# Designing a minibinder against a Streptomyces maturation protease

## The starting design and its pose

The target was the nickel-type superoxide dismutase maturation protease from Streptomyces, and the binder was a helical protein of 83 residues. Computation, not experiment, supplied every structure and binding outcome described here.

Target sequence: MTDQGREPKVPLGIAEVTGTSMVPTLLHGDQLLVHYGTELRAGDVAVLRHPLQQDLLIVKRLIELREGGWWVLGDNPDDEVVDSRAFGTVPCELVLGRVRGRYRPLTRGRQRSLGVLLSWVVSAVRPVFADRSVSRRLRAR

Starting binder sequence: MKEEFKEFLEYLFKNYGIEEVLQKVIALVAILLAEKGIELTAEQFSKYVKYIEKASKYDEISEEEFYNLQKKILEFLDKVLNQ

Predicted complex (target, then binder):
């Protein structure tokens, strides 16, 4: 997807994770399966536009819906604060899609051995589930 | 969901080389099945990968081959997701 301001013809897309704010849930370089235009719930991981720099796409966990939009946090307790604790709520129209899963690219898996591919799927391909417990852990910090 | 998958597959084949599409399609199927708590058997996985791998070995895929591959992937997804 490359055209800004146009409704995507495909509700599913691929995005790449940069940075460490979602560790251990997502690592730098992870490829994300994103479902755009779907219902969003507390605990979901979502792709959204940074509310103060809206040409920047970021990935955060949706914590709760507040007046003015979603309160979002990164999963990484050891990372610098680059989520709602710094920039406040994210208007709902800026939350673009739900992350359904991630996979870690198989760089040496250009080999097409069935055993290599099966091992890769087992180890490197995971759904991303809602998690409503993250705010408790980060709040205690 | 079936129509969303068809459009996504068309996007992938338009924007990526066949080898990259194989990886992405396998990841998609695995993620969707895992969301439903379904694990592919080694036999099911083998059949799916072999079909995609055979189709991906050519430098150029004909329009008919592309349509047949797309149809087979959608049929497989429909079969597995409706169990």
């Amino acid at each position: 997807m490359t055209d800004q301001g146009r409704e995507p013809k495909v509700p599913l897309g691929i995005a790449e994770v940069t940075g460490t704010s979602m560790v251990p849930t997502l690592l730098h370089g992870d490829q994300l399966l994103v479902h755009y235009g779907t219902e969003l719930r507390a605990g979901d991981v979502a792709v959204l536009r940074h509310p103060l720099q809206q040409d920047l796409l970021i990935v955060k966990r949706l914590i709760e819906l507040r007046e003015g939009g979603w309160w979002v946090l990164g999963d990484n307790p050891d990372d610098e604060v680059v989520d709602s604790r710094a920039f406040g709520t994210v208007p709902c129209e800026l939350v673009l899609g739900r992350v359904r899963g991630r996979y870690r690219p198989l760089t040496r898996g250009r080999q097409r051995s069935l055993g290599v591919l099966l091992s890769w799927v087992v180890s490197a391909v995971r759904p991303v589930f809602a998690d409503r417990s993250v705010s408790r852990r980060l709040r205690a910090r | 969901m079936k129509e969303e998958f068809k459009e996504f597959l068309e996007y992938l084949f338009k924007n990526y080389g066949i080898e990259e599409v194989l990886q992405k399609v396998i990841a998609l199927v695995a993620i969707l099945l895992a969301e439903k708590g379904i694990e592919l058997t080694a036999e099911q996985f083998s059949k799916y990968v072999k079909y995609i791998e055979k189709a991906s070995k050519y430098d150029e895929i004909s329009e008919e081959e592309f349509y047949n591959l797309q149809k087979k992937i959608l049929e497989f997804l429909d079969k597995v997701l409706n169990q």

The binder's second helix formed most of the interface. It lay across strands carrying target Leu33, Tyr103 and Val125 and reached a target helix bearing Leu117 and Trp120. Near its ends, binder Glu19 and Glu35 formed salt bridges with target Arg112 and Arg100, respectively. On one flank, the binder's first helix set Phe5 and Phe8 against target Leu12. On the other, its third helix brought Phe45 and Val49 against target Leu114 and Leu117.

Each variant was built from the baseline, the best design up to that point, and compared with it.

## The second helix and its flanks

Should the binder carry glutamate 7 to alanine and alanine 34 to lysine, its affinity for the target was predicted to rise. Glu7, in the first helix, had only grazed target Lys9, Val10 and Pro11, and Ala7 made no lasting contact. Lys34, late in the second helix, kept the alanine's contact with target Pro127 and added hydrogen bonds to the backbone of target Val121 and Val125.

A lysine's long chain can lie along a nonpolar surface while its amine reaches backbone carbonyls. That was a plausible source of the gain, although neither replacement was tested alone. Both were carried forward in the new baseline.

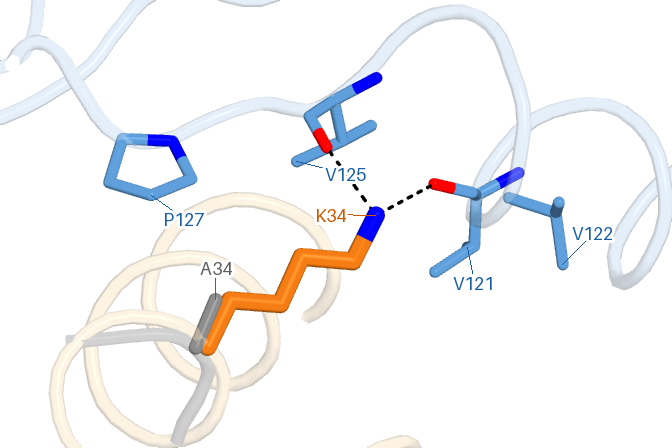
Alanine 34 to lysine, with the old side chain in gray, the new one in orange, and target Val121, Val125 and Pro127 in blue. Only one of the repeated predictions is pictured each time, with dashes for its possible hydrogen bonds; only those that persist from model to model count as bonds in the text.

The isoleucine 26 to methionine variant brought no predicted gain or loss, and the baseline stood. Ile26, in the second helix, rested against target Leu117 and Trp120. Methionine kept those partners and reached target Val121, while binder Ser56 lost touch with target Arg112. A flexible hydrophobic chain appeared to serve this patch about as well as a branched one.

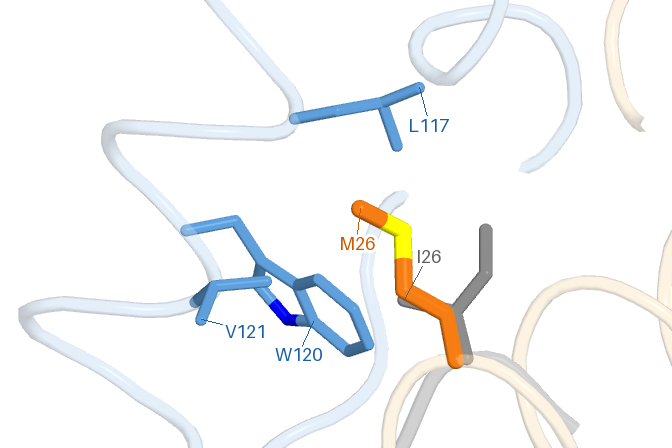
Isoleucine 26 to methionine, beside target Leu117, Trp120 and Val121.

When isoleucine 31 to tryptophan and leucine 32 to methionine were introduced, predicted binding declined sharply, and the pair was discarded. Ile31 had nestled among target Leu33, Gly101, Val125 and Pro127, whereas tryptophan retained only Val125 and Pro127. Leu32 had merely brushed target Arg100, and Met32 found no stable partner.

The binder shifted, and its Gln23 lost a hydrogen bond to the backbone of target Leu106, though its Tyr11 gained one to the backbone of target Ile14. The indole ring was probably too large for the space over the strands, but the methionine's share was not isolated.

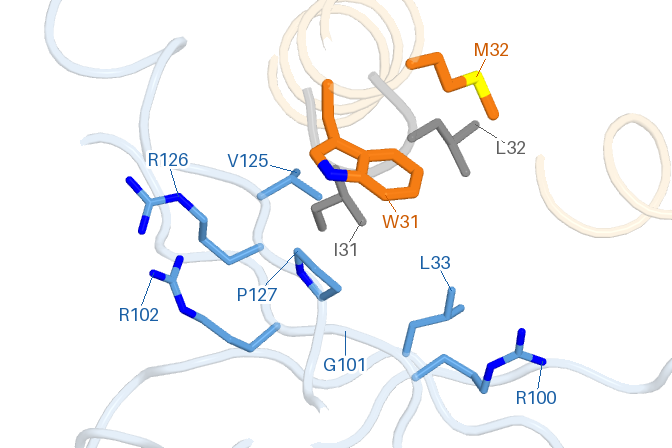
Isoleucine 31 to tryptophan and leucine 32 to methionine, near target Leu33, Arg100, Gly101, Val125 and Pro127.

Applied to the baseline, isoleucine 26 to glutamine was predicted to be highly detrimental to binding and was not kept. The complex could no longer be modelled reliably, so there were no new contacts to read. Glutamine is about as long as the tolerated methionine, which pointed to polarity as the cause: an amide against target Leu117 and Trp120 would give up water with little in return.

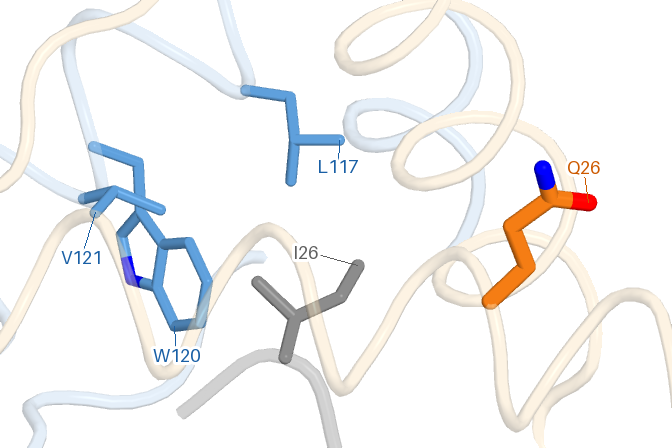
Isoleucine 26 to glutamine, with the variant laid onto the earlier pose near target Leu117, Trp120 and Val121.

With alanine 30 to valine and alanine 42 to glutamine, affinity was expected to hold steady, leaving the baseline unchanged. Ala30, in the second helix, touched target Val125, and valine extended that contact to target Val121. In the third helix, Ala42 had skimmed target Leu114 and Leu118, and glutamine settled against Leu118. Filling a little more space at these sites offered no net advantage.

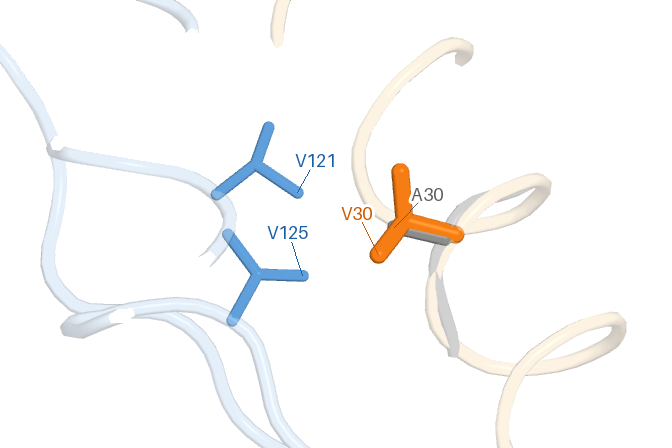
Alanine 30 to valine, beside target Val121 and Val125.

The variant combining alanine 27 to leucine and leucine 28 to alanine was dropped, with far weaker predicted binding. No dependable placement emerged for it. In the baseline, Ala27 sat close against target Tyr103 and Val125, and Leu28 covered target Leu33. The swap may have crowded the first site, left a gap at the second, or both.

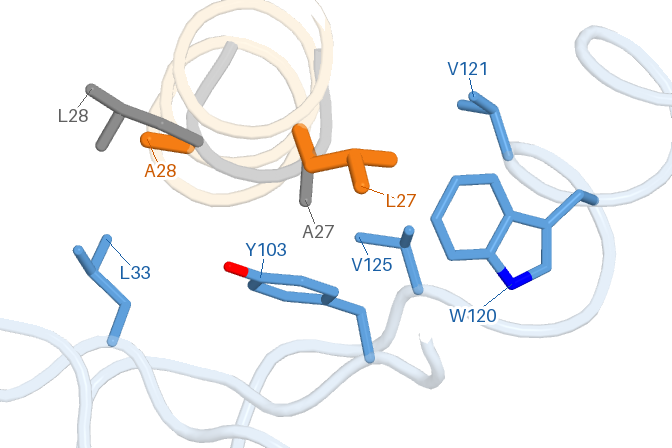
Alanine 27 to leucine and leucine 28 to alanine, near target Leu33, Tyr103 and Val125.

When leucine 28 to phenylalanine was introduced, modelled binding held steady, and leucine was retained. The ring preserved the contact with target Leu33 and also reached target Leu12. Across the interface, binder Ile52 and Ser56 lost their contacts with target Arg112. Position 28 seemed to have room for a larger hydrophobic group without profiting from it.

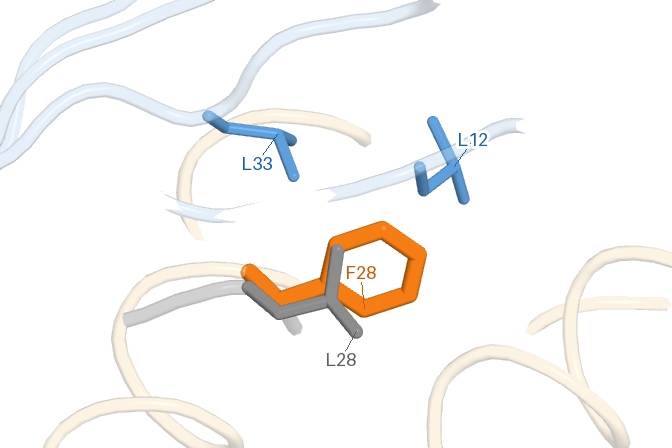
Leucine 28 to phenylalanine, beside target Leu12 and Leu33.

## Along the target's helical face

Isoleucine 26 to tyrosine was predicted to be neutral for binding and was not adopted. Of the isoleucine's partners, tyrosine kept target Leu117 but not Trp120, and the salt bridge from binder Glu19 to target Arg112 disappeared. Its largely nonpolar ring presumably still covered enough of the patch, which would explain why its hydroxyl was tolerated when glutamine's amide was not.

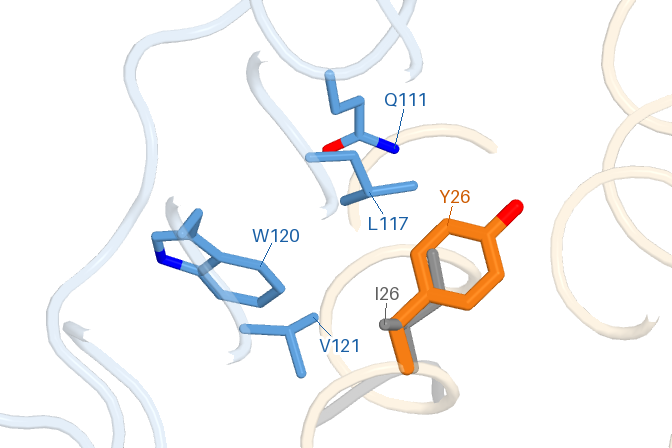
Isoleucine 26 to tyrosine, near target Gln111, Leu117, Trp120 and Val121.

Should the binder carry glutamine 23 to methionine and valine 49 to isoleucine, its computed affinity would fall steeply, so neither was kept. The variant's position on the target was uncertain. Gln23, early in the second helix, had lain against target Leu106 and Trp120 while hydrogen bonding to the Leu106 backbone and to target Gln111. Methionine could offer similar bulk but no amide for those bonds. This seemed the likelier cause, though the extra carbon at position 49, next to target Leu114 and Leu117, could also have mattered.

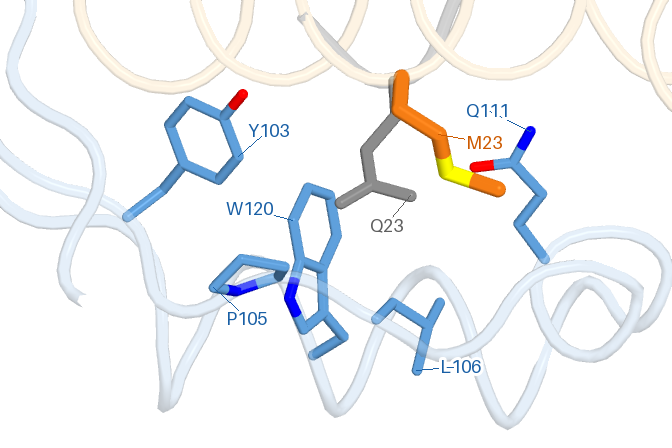
Glutamine 23 to methionine, with the variant laid onto the earlier pose near target Leu106, Gln111 and Trp120.

The alanine 27 to lysine and alanine 42 to leucine variant was predicted to bind much worse and was set aside. It gave no trustworthy model of the complex. Position 42 had been marginal to the interface, whereas lysine at 27 put length and charge where a methyl group had met target Tyr103 and Val125. Together with the earlier leucine, this suggested a tight space at 27, although both tests included a second replacement.

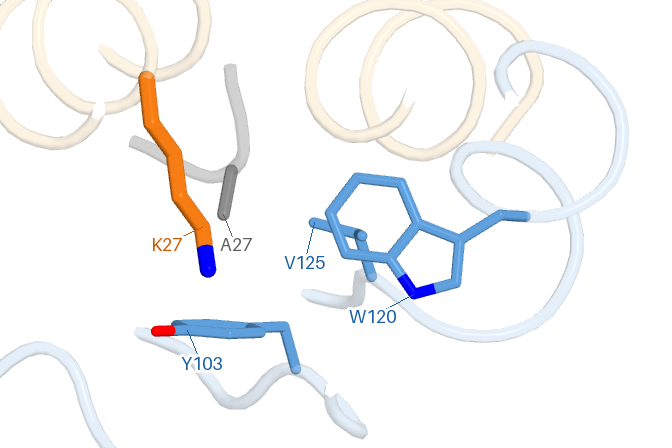
Alanine 27 to lysine, with the variant laid onto the earlier pose near target Tyr103, Trp120 and Val125.

When isoleucine 52 to lysine was introduced in the third helix, predicted binding stayed level, as did the choice of baseline. Isoleucine had touched target Gln111 and Arg112, and lysine kept only Gln111. Losing the arginine contact cost little, perhaps because this polar rim left the charged tip access to water.

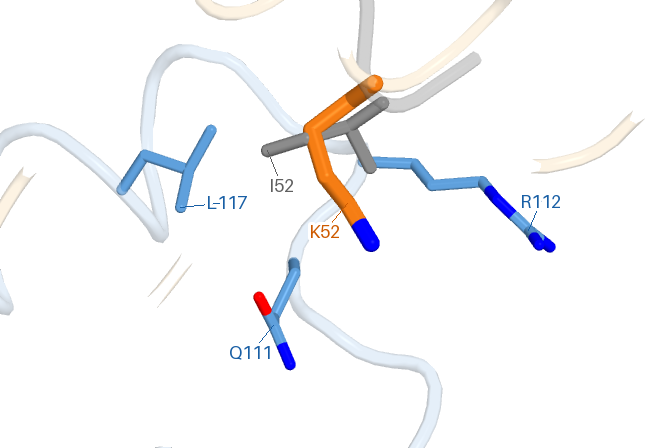
Isoleucine 52 to lysine, near target Gln111, Arg112 and Leu117.

Applied to this binder, isoleucine 26 to arginine was computed to be severely harmful to binding and was rejected. No convincing arrangement of the chains was found. A charged group would be costly to bury against target Leu117 and Trp120, consistent with the glutamine result and with a need for mostly nonpolar surface here.

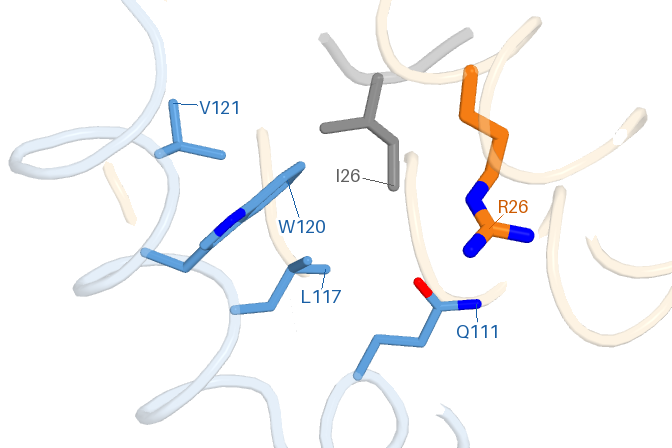
Isoleucine 26 to arginine, with the variant laid onto the earlier pose near target Leu117, Trp120 and Val121.

With alanine 30 to isoleucine, affinity was expected to fall, and alanine stayed. Like valine before it, isoleucine touched target Val121 as well as Val125. However, binder Glu19 and Gln23 lost their hydrogen bonds to target Gln111, and binder Ile52 lost contact with it too. The extra bulk may have nudged the helix enough to disturb contacts some distance away.

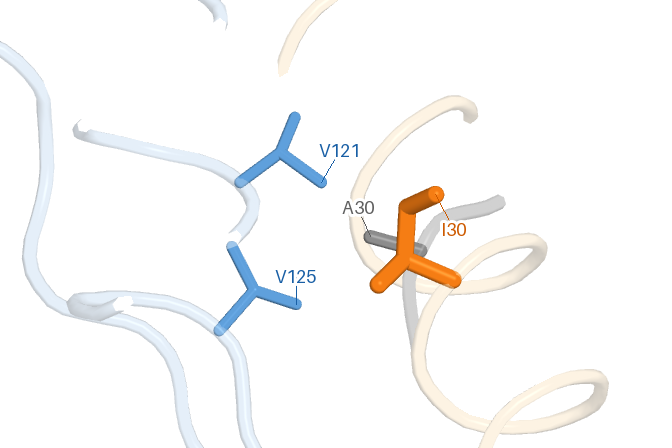
Alanine 30 to isoleucine, beside target Val121 and Val125.

The variant pairing glutamine 23 to aspartate with serine 56 to threonine was dropped for a large predicted loss of binding. Its docked position could not be established. Aspartate is shorter than glutamine and, when charged, cannot donate a hydrogen bond, so it probably could not reproduce the links to target Leu106 and Gln111. The replacement at 56, where serine had touched target Arg112, was milder but was not tested separately.

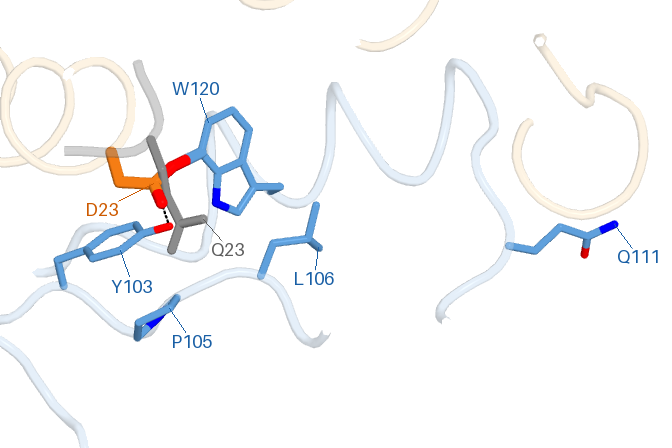
Glutamine 23 to aspartate, near target Leu106, Gln111 and Trp120.

## The flanking helices

When phenylalanine 8 to serine and phenylalanine 45 to tryptophan were introduced, modelled binding held steady, and neither was adopted. Serine gave up the contacts Phe8 had made with target Leu12, Gly13 and Ile14. Trp45 kept target Val121 but lost Leu118.

The binder moved, bringing its Ser46 against target Leu114 and its Val49 against target Leu118 and Val121. This resettling of the third helix may have compensated, so the result did not show that Phe8 could be removed freely on its own.

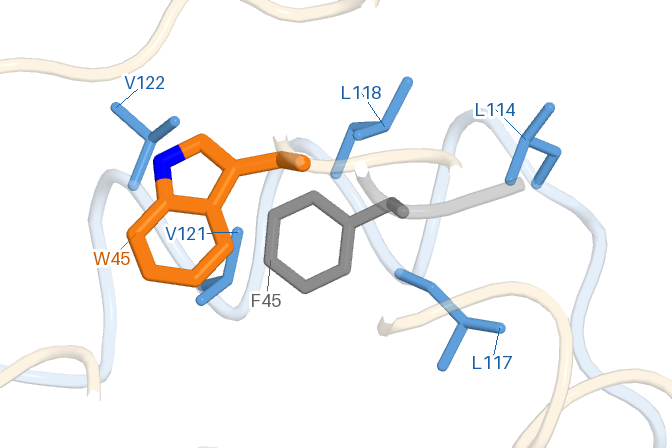
Phenylalanine 45 to tryptophan, near target Leu114, Leu118 and Val121.

Glutamine 70 to methionine was predicted to be strongly beneficial for binding, and this variant became the baseline. Position 70 lay in the fourth helix, and neither side chain made sustained contact with the target. Elsewhere, binder Phe8 reached target Leu33, and binder Tyr11 touched target Gly13 and hydrogen bonded to the backbone of target Ile14. Some third-helix contacts were lost.

The contacts did not explain the size of the gain, since the same first-helix additions had appeared in the poorly performing Trp31 variant. Methionine may have improved the binder's internal packing, but that remained conjecture.

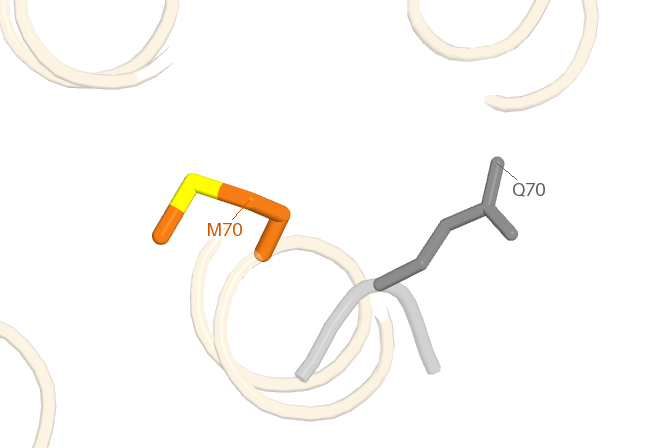
Glutamine 70 to methionine, with the old binder laid onto the new pose and no target residue close enough to be drawn.

## Facing the target's Leu106 loop

Should the new baseline carry glutamine 23 to threonine, its affinity was predicted to fall drastically, so glutamine was retained. The binder took a different pose, with Thr23 against target Pro127, far from the glutamine's partners Leu106, Gln111 and Trp120. Threonine can form hydrogen bonds, but it was probably too short to make the original ones.

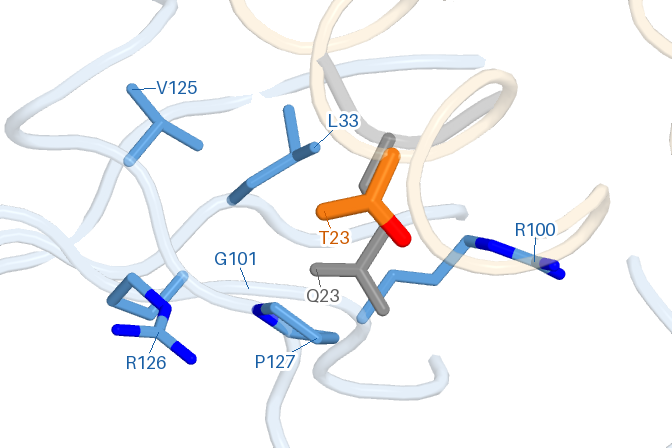
Glutamine 23 to threonine, with the old binder laid onto the new pose near target Arg100, Val125 and Pro127.

The glutamine 23 to tyrosine variant was also discarded, its computed binding far poorer. The ring stayed at the original site, touching target Leu106, Leu117 and Trp120, but the hydrogen bonds to the Leu106 backbone and Gln111 were gone. Binder Phe5 also lost target Leu12, and binder Lys24 no longer lay against target Tyr103. Nonpolar contact apparently could not stand in for the amide.

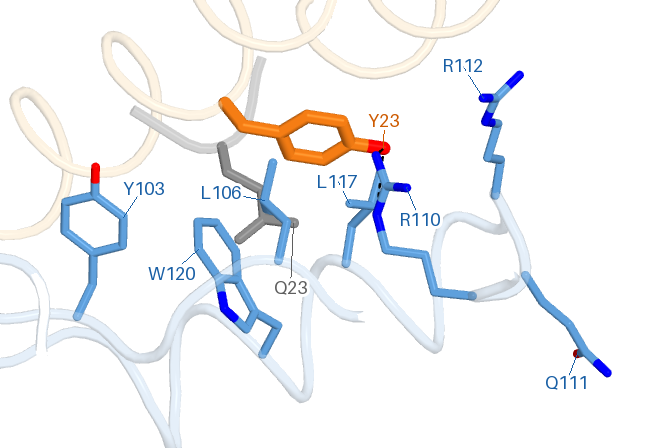
Glutamine 23 to tyrosine, near target Leu106, Gln111, Leu117 and Trp120.

When glutamine 23 to isoleucine was introduced, predicted binding declined greatly, and the baseline remained. The binder adopted another orientation, with Ile23 against target Arg100 and none of the glutamine's contacts. Short, aromatic and aliphatic replacements had each fared badly alone, suggesting that the site needed both glutamine's reach and its hydrogen-bonding pattern.

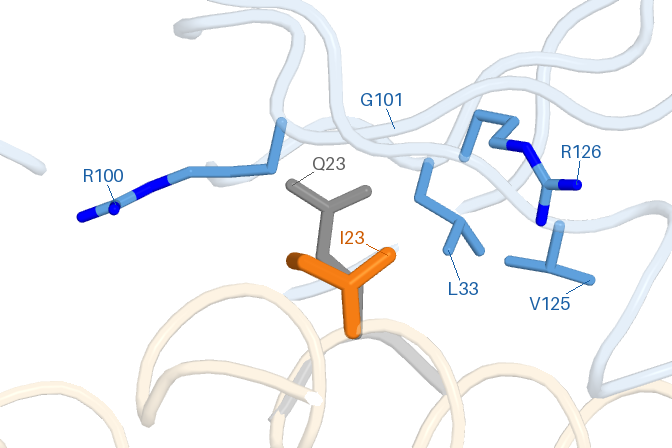
Glutamine 23 to isoleucine, with the old binder laid onto the new pose near target Leu33, Arg100 and Val125.

## The resulting interface

The best design overall carried glutamate 7 to alanine, alanine 34 to lysine and glutamine 70 to methionine. It was predicted to bind far better than the starting design, with a confidently modelled interface.

Final binder sequence: MKEEFKAFLEYLFKNYGIEEVLQKVIALVAILLKEKGIELTAEQFSKYVKYIEKASKYDEISEEEFYNLMKKILEFLDKVLNQ

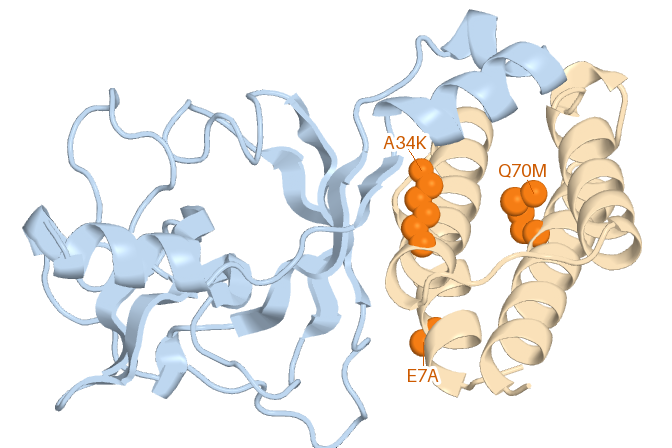
The whole final complex, with the target in pale blue, the binder in pale orange, and side chains that differ from the start as orange spheres.

## What this target wants from a binder

The predictions favored a closely fitted second helix, anchored by binder Gln23 hydrogen bonding to target Gln111 and the backbone of target Leu106. Binder position 26 needed a mostly nonpolar side chain facing target Leu117 and Trp120, with isoleucine, methionine and tyrosine performing similarly. Small residues suited binder positions 27 and 30, over target Tyr103 and Val125. Leucine or phenylalanine served at 28, and isoleucine fitted at 31, both against target Leu33.

Toward the edges, the favored design had Lys34 reaching the target backbone, a replacement tested only together with Ala7. Binder Glu19, Glu20, Glu35 and Asp59 paired with target arginines, though these acidic residues were never varied. Methionine was favored at binder position 70, away from the interface.

The predictions argued against replacing Gln23, placing glutamine or arginine at 26, or enlarging 30 to isoleucine. On the weaker evidence of paired replacements, they also argued against long side chains at 27 and tryptophan at 31. Added hydrophobic contact at the interface did not by itself improve predicted binding.